A methionine near the N terminus of the target, the bacterial lactose-specific phosphotransferase enzyme IIA component, lies against both the third and fourth helices of a 91-residue minibinder. All structures and effects on binding described here are computed, and none has been tested by experiment.

Target sequence: MEEYQEIIMGIITNSGVAKSKAMDAIALAQKGNTQLAAERLEESKAELVKAHKSQTRLIQQEAGGTAHEVTLLMVHAQDHLMSAITTKDLAGHMIELYNRLNRYEDITNHTSNGGNNG

Starting binder sequence: MRRIHKKVVRIFKEVIKEDPRGRAQVKAAKREGEREYRAARTKEAEAEVILLMLVFLVDFVSELASQGGPKSEELQKEIKEVTKELMRAAR

Here is the predicted structure of the unmutated complex.
């Protein structure tokens, strides 16, 4: 198995984990688990850092004279990376929105069932 | 290589349980991957088949994650770990 394929699969798999963590963070925020949501989003960001390091490694190899052909698998890896980055960015905004909604309900309606405590 | 292949097939079975709507598609991909693995004549060809099966799994689980499906993170972590095993075994 070539080092190039290993780097590509690293981008794909780290991006997949990051995307799943970002979606989990949104779900936690929906349930009112604000701290866990923030922690899960930070874990998503950490996985994306690993994926970006793999991409940087390819750039460094090319600058050092080891150019790799652009394959469909490499294009596919970029699709996963960008999807995960977009999901993580949107998850950050959605978490903030749910946090504000939870505070708003607490302030304006004390008789509301505490349905966000999970 | 055979142990890694068995782990990948197990992940396919787990995905089938999690997504009834895509079950036929995943079952077909699993069967095709199993056929291609049996037809592979070198360790390198076996590794390539397993790699393509893992790519299919990542794609499908990524779609489950987009739809808010449970266990997508657990499945992604399993795929990641088996992928690492494949890369080590194929060196």
């Amino acid at each position: 198995m070539e080092e190039y394929q290993e780097i590509i699969m690293g981008i794909i798999t780290n991006s997949g984990v990051a995307k799943s963590k970002a979606m989990d963070a949104i779900a936690l925020a929906q349930k009112g688990n604000t701290q866990l949501a923030a922690e899960r989003l930070e874990e998503s960001k950490a996985e994306l850092v690993k994926a970006h390091k793999s991409q940087t490694r390819l750039i460094q190899q090319e600058a050092g004279g080891t150019a790799h052909e652009v394959t469909l698998l490499m294009v596919h890896a970029q699709d996963h990376l960008m999807s995960a980055i977009t999901t993580k960015d949107l998850a950050g905004h959605m978490i903030e929105l749910y946090n504000r909604l939870n505070r708003y309900e607490d302030i304006t309606n004390h008789t509301s069932n505490g349905g966000n405590n999970g | 290589m055979r142990r890694i292949h068995k782990k990948v097939v197990r992940i396919f079975k787990e995905v089938i349980k999690e997504d009834p709507r895509g079950r036929a598609q995943v079952k077909a991909a699993k069967r095709e991957g199993e056929r291609e693995y049996r037809a592979a004549r070198t360790k390198e060809a076996e590794a390539e088949v397993i790699l393509l099966m893992l790519v299919f799994l990542v794609d499908f689980v990524s779609e489950l994650a987009s739809q808010g499906g449970p266990k997508s993170e657990e499945l992604q972590k399993e795929i990641k770990e088996v992928t690492k095993e494949l890369m080590r075994a194929a060196r």

That methionine is target Met9. Each binder mutant is compared with the parent sequence, meaning the best design so far, and its substitutions are carried forward only where stated.

## Ser66Trp

Ser66Trp is predicted to be damaging. The helix 3 serine hydrogen-bonds to target Lys19, whereas the mutant cannot be placed reliably. A bulky indole may not fit this polar spot.

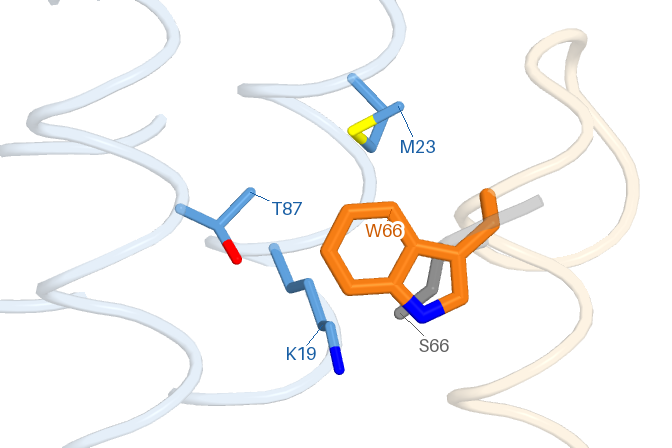
Ser66Trp with target Lys19, Met23 and Thr87, showing the old side chain in gray, the new in orange and target residues in blue. Dashes in these pictures mark polar contacts in a single prediction; the description keeps to bonds found in a majority of the models.

## Ser72Arg

Computed binding goes down sharply with Ser72Arg. In helix 4, the serine hydrogen-bonds to target Ser20. The mutant's docking is uncertain, perhaps because arginine is too long for so close an approach.

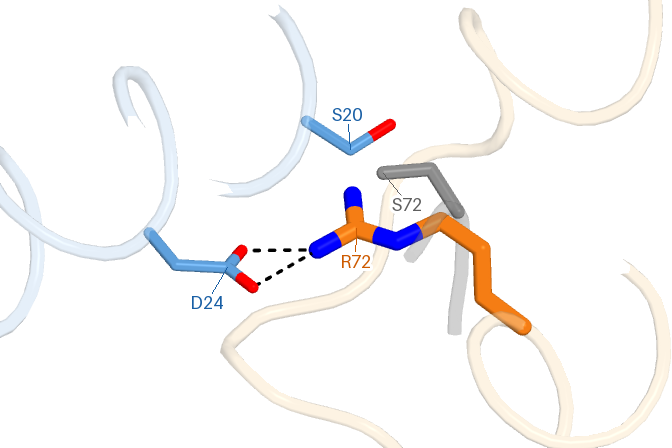
Ser72Arg with target Ser20 and Asp24.

## Asp59Gln/Arg91Ser

Asp59Gln/Arg91Ser scores far below the parent sequence. Asp59 in helix 3 hydrogen-bonds to target His76 and His80, and the terminal Arg91 forms a salt bridge with target Glu6. Without these two charges no dependable binding mode emerges, and either substitution could be responsible.

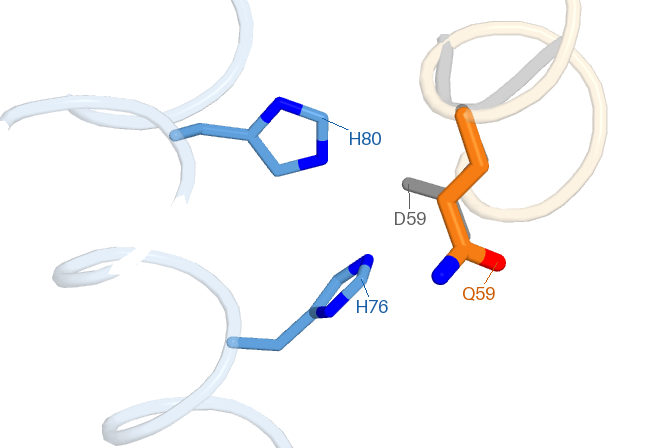
Asp59Gln, overlaid on the parent's pose, with target His76 and His80.

## Glu73Asp

Glu73Asp is predicted to be tolerated, leaving the parent sequence in place. The shorter helix 4 acid keeps a salt bridge to target Lys21 and loses one to Arg40, but also escapes the like charge of target Glu43. These effects may cancel.

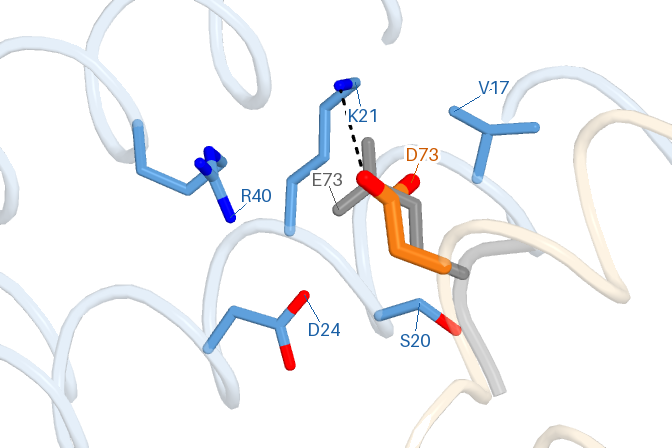
Glu73Asp with target Val17, Ser20, Lys21, Asp24 and Arg40.

## Leu51Met

With Leu51Met, computed binding goes up greatly, and this mutant becomes the parent sequence. The helix 3 leucine rests against target Met1 and Met9, and methionine keeps both while reaching Leu73. Its longer, flexible side chain probably fills this hydrophobic patch better.

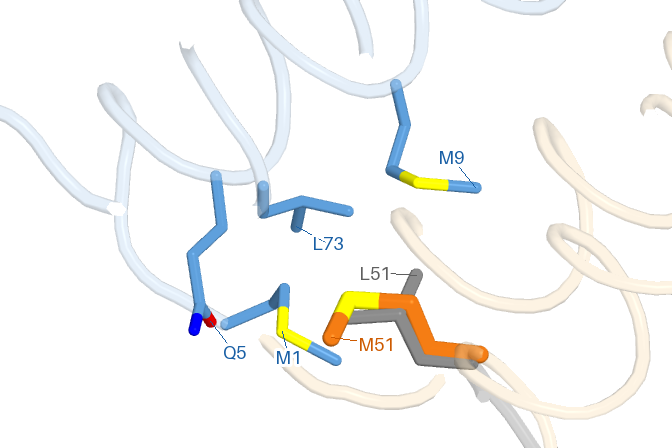
Leu51Met with target Met1, Gln5, Met9 and Leu73.

## Glu73Arg

Glu73Arg is predicted to be strongly damaging. Arginine trades salt bridges with target Lys21 and Arg40 for one with Asp24, and brings positive charge beside Arg40. Binder Ser72 also loses its hydrogen bond to target Ser20. These costs apparently outweigh the new pairing.

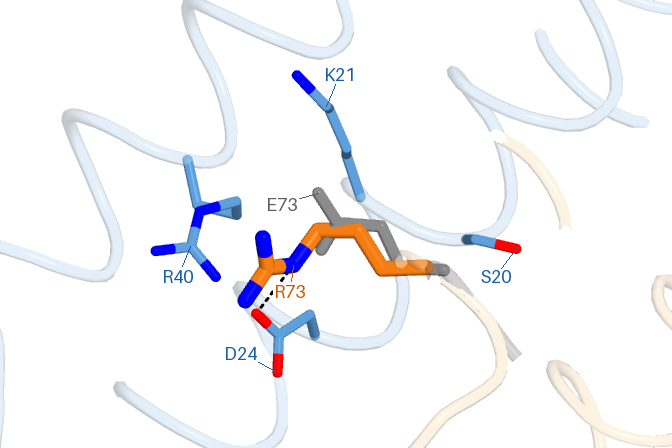
Glu73Arg with target Ser20, Lys21, Asp24 and Arg40.

## Ala65Phe/Ala90Ile

The Ala65Phe/Ala90Ile mutant scores far below the parent sequence. Ala65 in helix 3 meets target Ser20, but phenylalanine finds no stable partner. Ala90 in helix 4 holds target Met1 through packing and a backbone hydrogen bond, while isoleucine only grazes Glu2 and Gln5. Binder Met51 also loses target Met1 and Leu73, suggesting that bulk at one or both sites disturbs the fit.

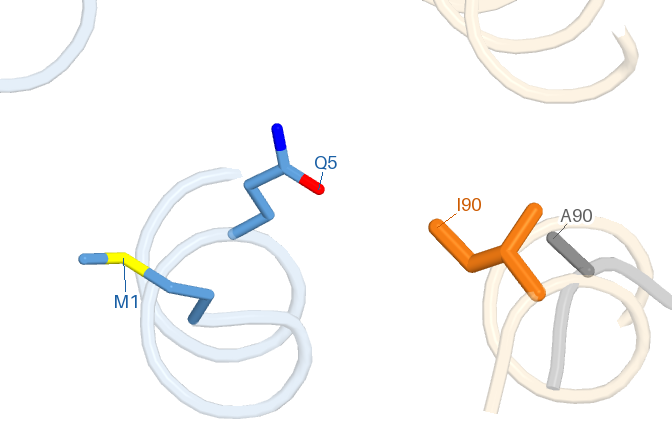
Ala90Ile with target Met1 and Gln5.

## Ala47Trp

Computed binding goes down with Ala47Trp. The helix 3 alanine only brushes target Met1, and tryptophan settles against Gln5. However, binder Met51 and Met87 both lose target Met1, which probably costs more than the ring adds.

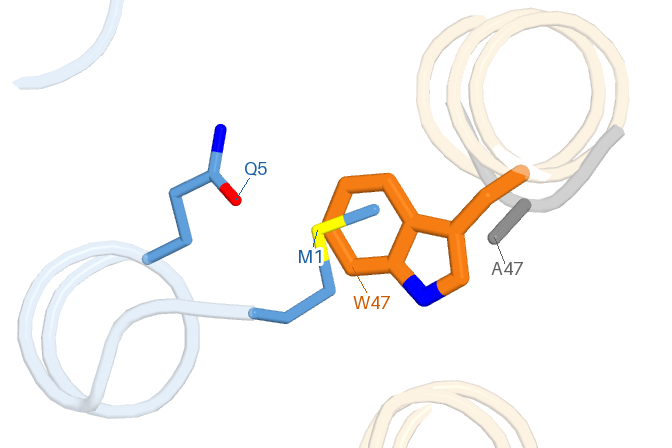
Ala47Trp with target Met1 and Gln5.

## Ser62Asp

Ser62Asp scores below the parent sequence, in which this helix 3 serine lightly touches target Gly16, Lys19 and His80. Aspartate gains a hydrogen bond to His80, so the contacts do not explain the decline.

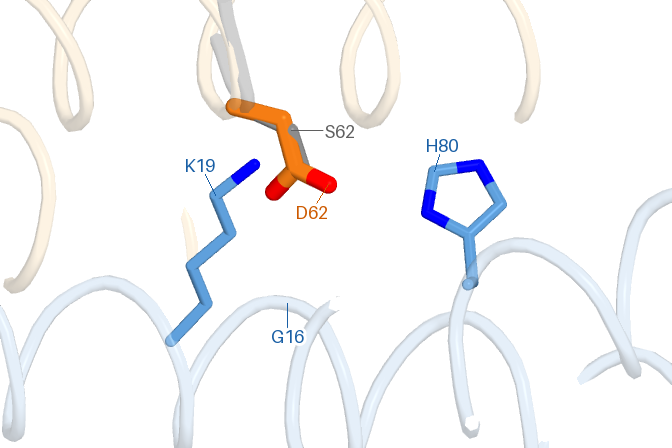
Ser62Asp with target Gly16, Lys19 and His80.

## Met51Asn

Met51Asn is predicted to be severely damaging. Methionine nestles among target Met1, Met9 and Leu73, while the mutant has no trustworthy placement. A short polar amide is probably a poor match for these nonpolar neighbors.

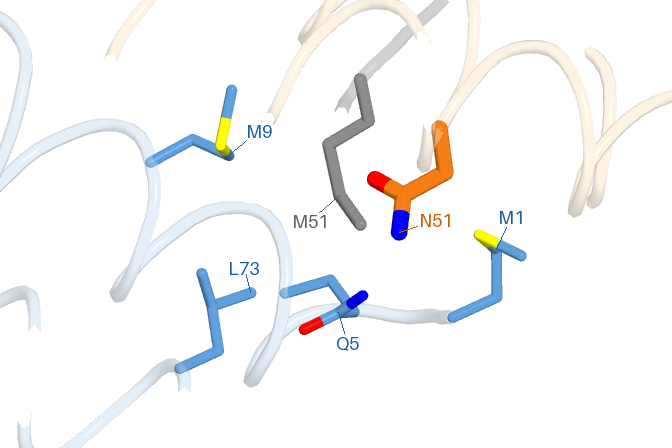
Met51Asn with target Met1, Gln5, Met9 and Leu73.

## Val58Leu/Ala90Phe

For Val58Leu/Ala90Phe, computed binding goes down steeply. Val58 in helix 3 lies against target Ile12, and Ala90 against target Met1. Enlarging both leaves the complex poorly defined. Crowding is plausible, but cannot be assigned to either position alone.

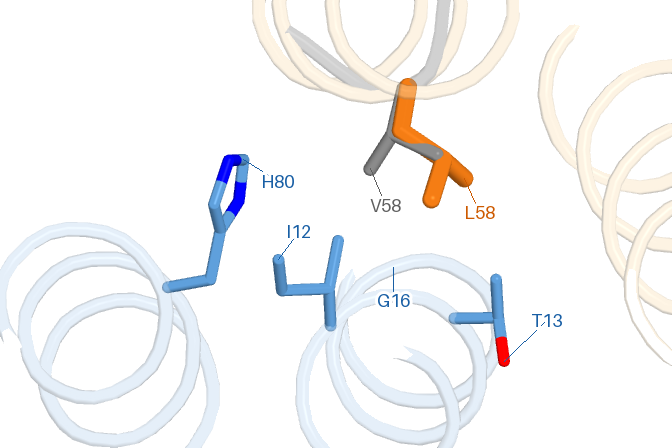
Val58Leu, overlaid on the parent's pose, with target Ile12, Thr13, Gly16 and His80.

## Met87Phe

Met87Phe is predicted to be advantageous and joins Leu51Met in the parent sequence. At this helix 4 position, phenylalanine retains contact with target Met1, Glu6 and Met9 and adds Gln5, while binder Ala47 closes against target Met1. The broad ring seems to cover this surface more fully.

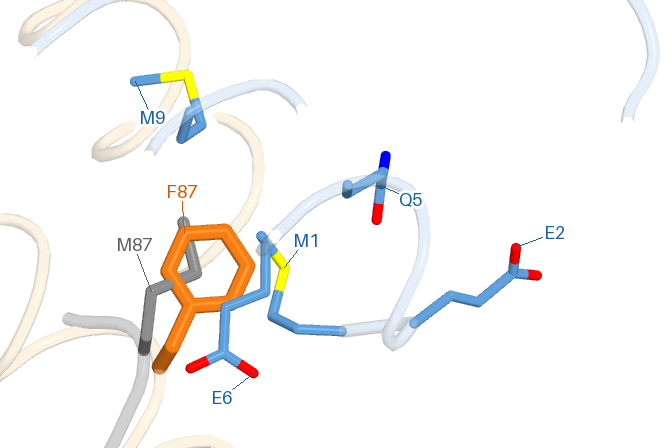
Met87Phe with target Met1, Glu2, Gln5, Glu6 and Met9.

## Leu54Val/Leu86Phe

Leu54Val/Leu86Phe scores far below the parent sequence. Position 54 in helix 3 skims target Met9 before and after, and position 86 in helix 4 loses a faint contact with target Met1. Binder Ala47 and Met51 also lose Met1, so the harm may be indirect, through altered packing of the binder's helices.

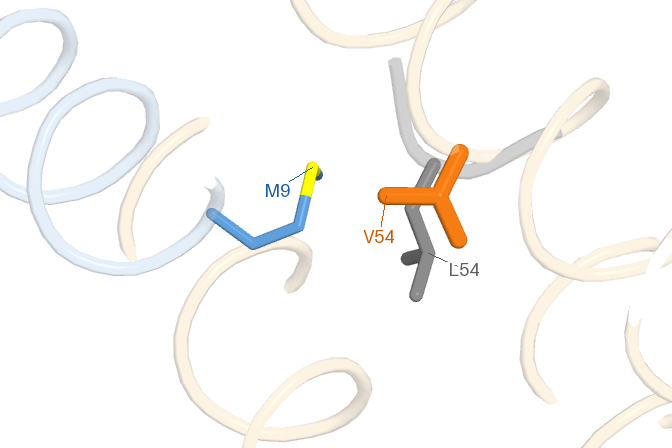
Leu54Val with target Met9.

## Arg91Lys

Computed binding is essentially unchanged by Arg91Lys, which is not retained. The terminal arginine has no persistent target contact in this parent, and lysine only just reaches target Glu6. Exchanging positive side chains at this loosely engaged end appears to matter little.

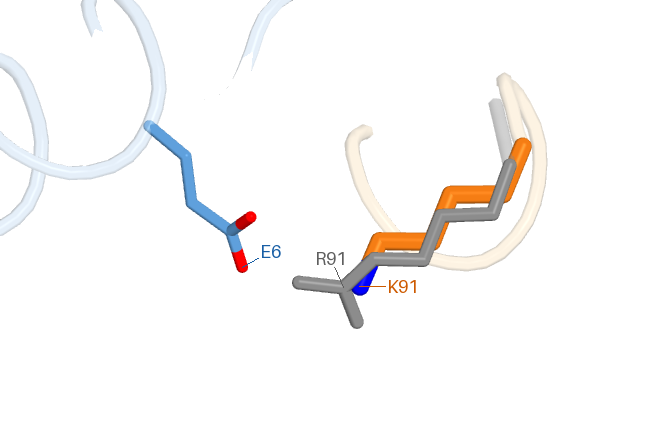
Arg91Lys with target Glu6.

## Phe87Ser

Phe87Ser is predicted to be highly damaging. Serine hydrogen-bonds to target Glu6 but gives up Met1, Gln5 and Met9. The binder shifts, and its Met51 loses target Met1 and Leu73. The polar contact seems unable to replace the ring's packing.

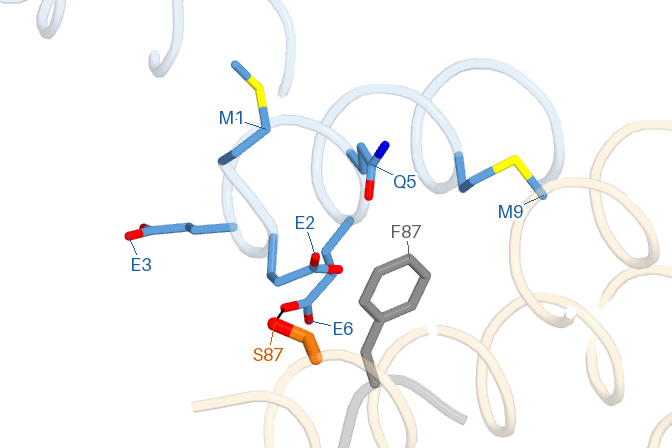
Phe87Ser with target Met1, Glu2, Glu3, Gln5, Glu6 and Met9.

## Val55Gln/Ala65Leu

The Val55Gln/Ala65Leu mutant scores far below the parent sequence. In helix 3, Val55 contacts target Met9 and Ala65 contacts target Ser20, but the mutant's arrangement is unresolved. Polarity at 55, bulk at 65 or both may be responsible.

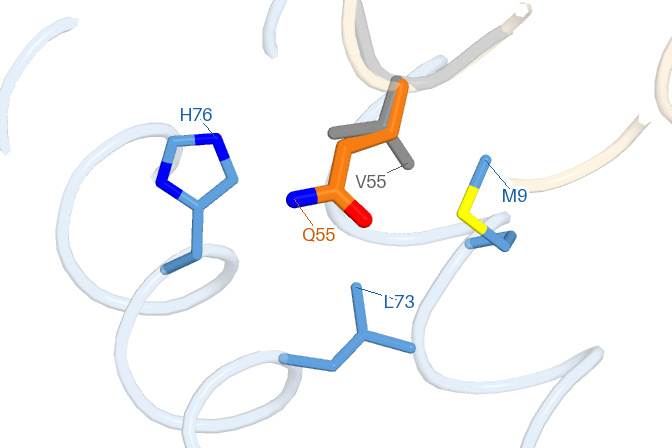
Val55Gln with target Met9, Leu73 and His76.

## Asp59Glu

With Asp59Glu, computed binding goes down. Glutamate keeps the charge but loses the hydrogen bonds to target His76 and His80, merely leaning on His80. The histidines appear to favor aspartate's shorter reach.

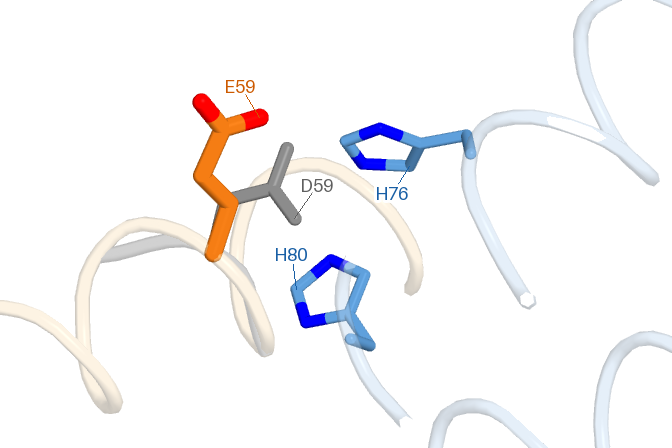
Asp59Glu with target His76 and His80.

## Glu73Val/Lys77Glu

Glu73Val/Lys77Glu scores above the parent sequence, and both helix 4 substitutions are kept. Valine gives up salt bridges to target Lys21 and Arg40, avoids like charges at Asp24 and Glu43, and fits against Ser20, Lys21 and Asp24. Glu77 replaces a likely repulsion from target Lys21 with a salt bridge, though it lies near target Glu47. The backbone of binder Gly69 gains a hydrogen bond to target Asp24, while binder Ser66 and Lys80 lose theirs to target Lys19 and Asn14. Neither substitution can be credited alone.

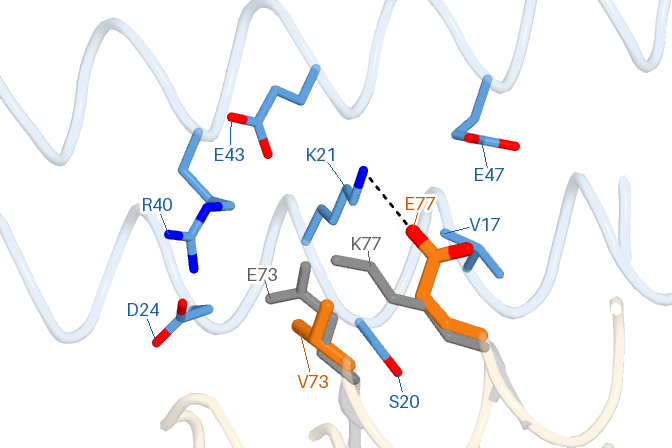
Glu73Val/Lys77Glu with target Val17, Ser20, Lys21, Asp24, Arg40, Glu43 and Glu47.

## What the predictions favor

The best design, Leu51Met/Glu73Val/Lys77Glu/Met87Phe, scores far above the start and has a confidently predicted interface.

Final binder sequence: MRRIHKKVVRIFKEVIKEDPRGRAQVKAAKREGEREYRAARTKEAEAEVIMLMLVFLVDFVSELASQGGPKSVELQEEIKEVTKELFRAAR

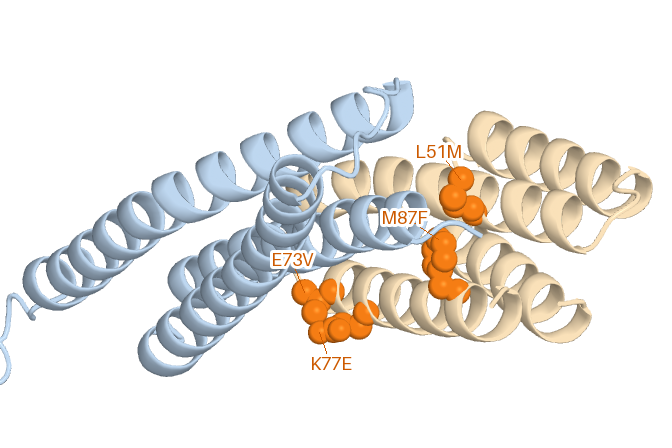
The final complex, with the target in pale blue, the binder in pale orange and side chains that differ from the start as orange spheres.

The predictions favor hydrophobic cover over target Met1, Met9, Ile12 and Leu73, supplied by a flexible methionine at binder position 51, an aromatic ring at 87 and valines at 55 and 58. Aspartate at 59 suits target His76 and His80. Near target Lys21, valine at 73 combined with glutamate at 77 is preferred.

Small residues appear best at binder positions 47, 66 and 72, and possibly at 65 and 90, which are changed only in double mutants. The models disfavor short polar side chains at 51 and 87, aspartate at 62, arginine at 73, and substitutions that pull the binder away from target Met1.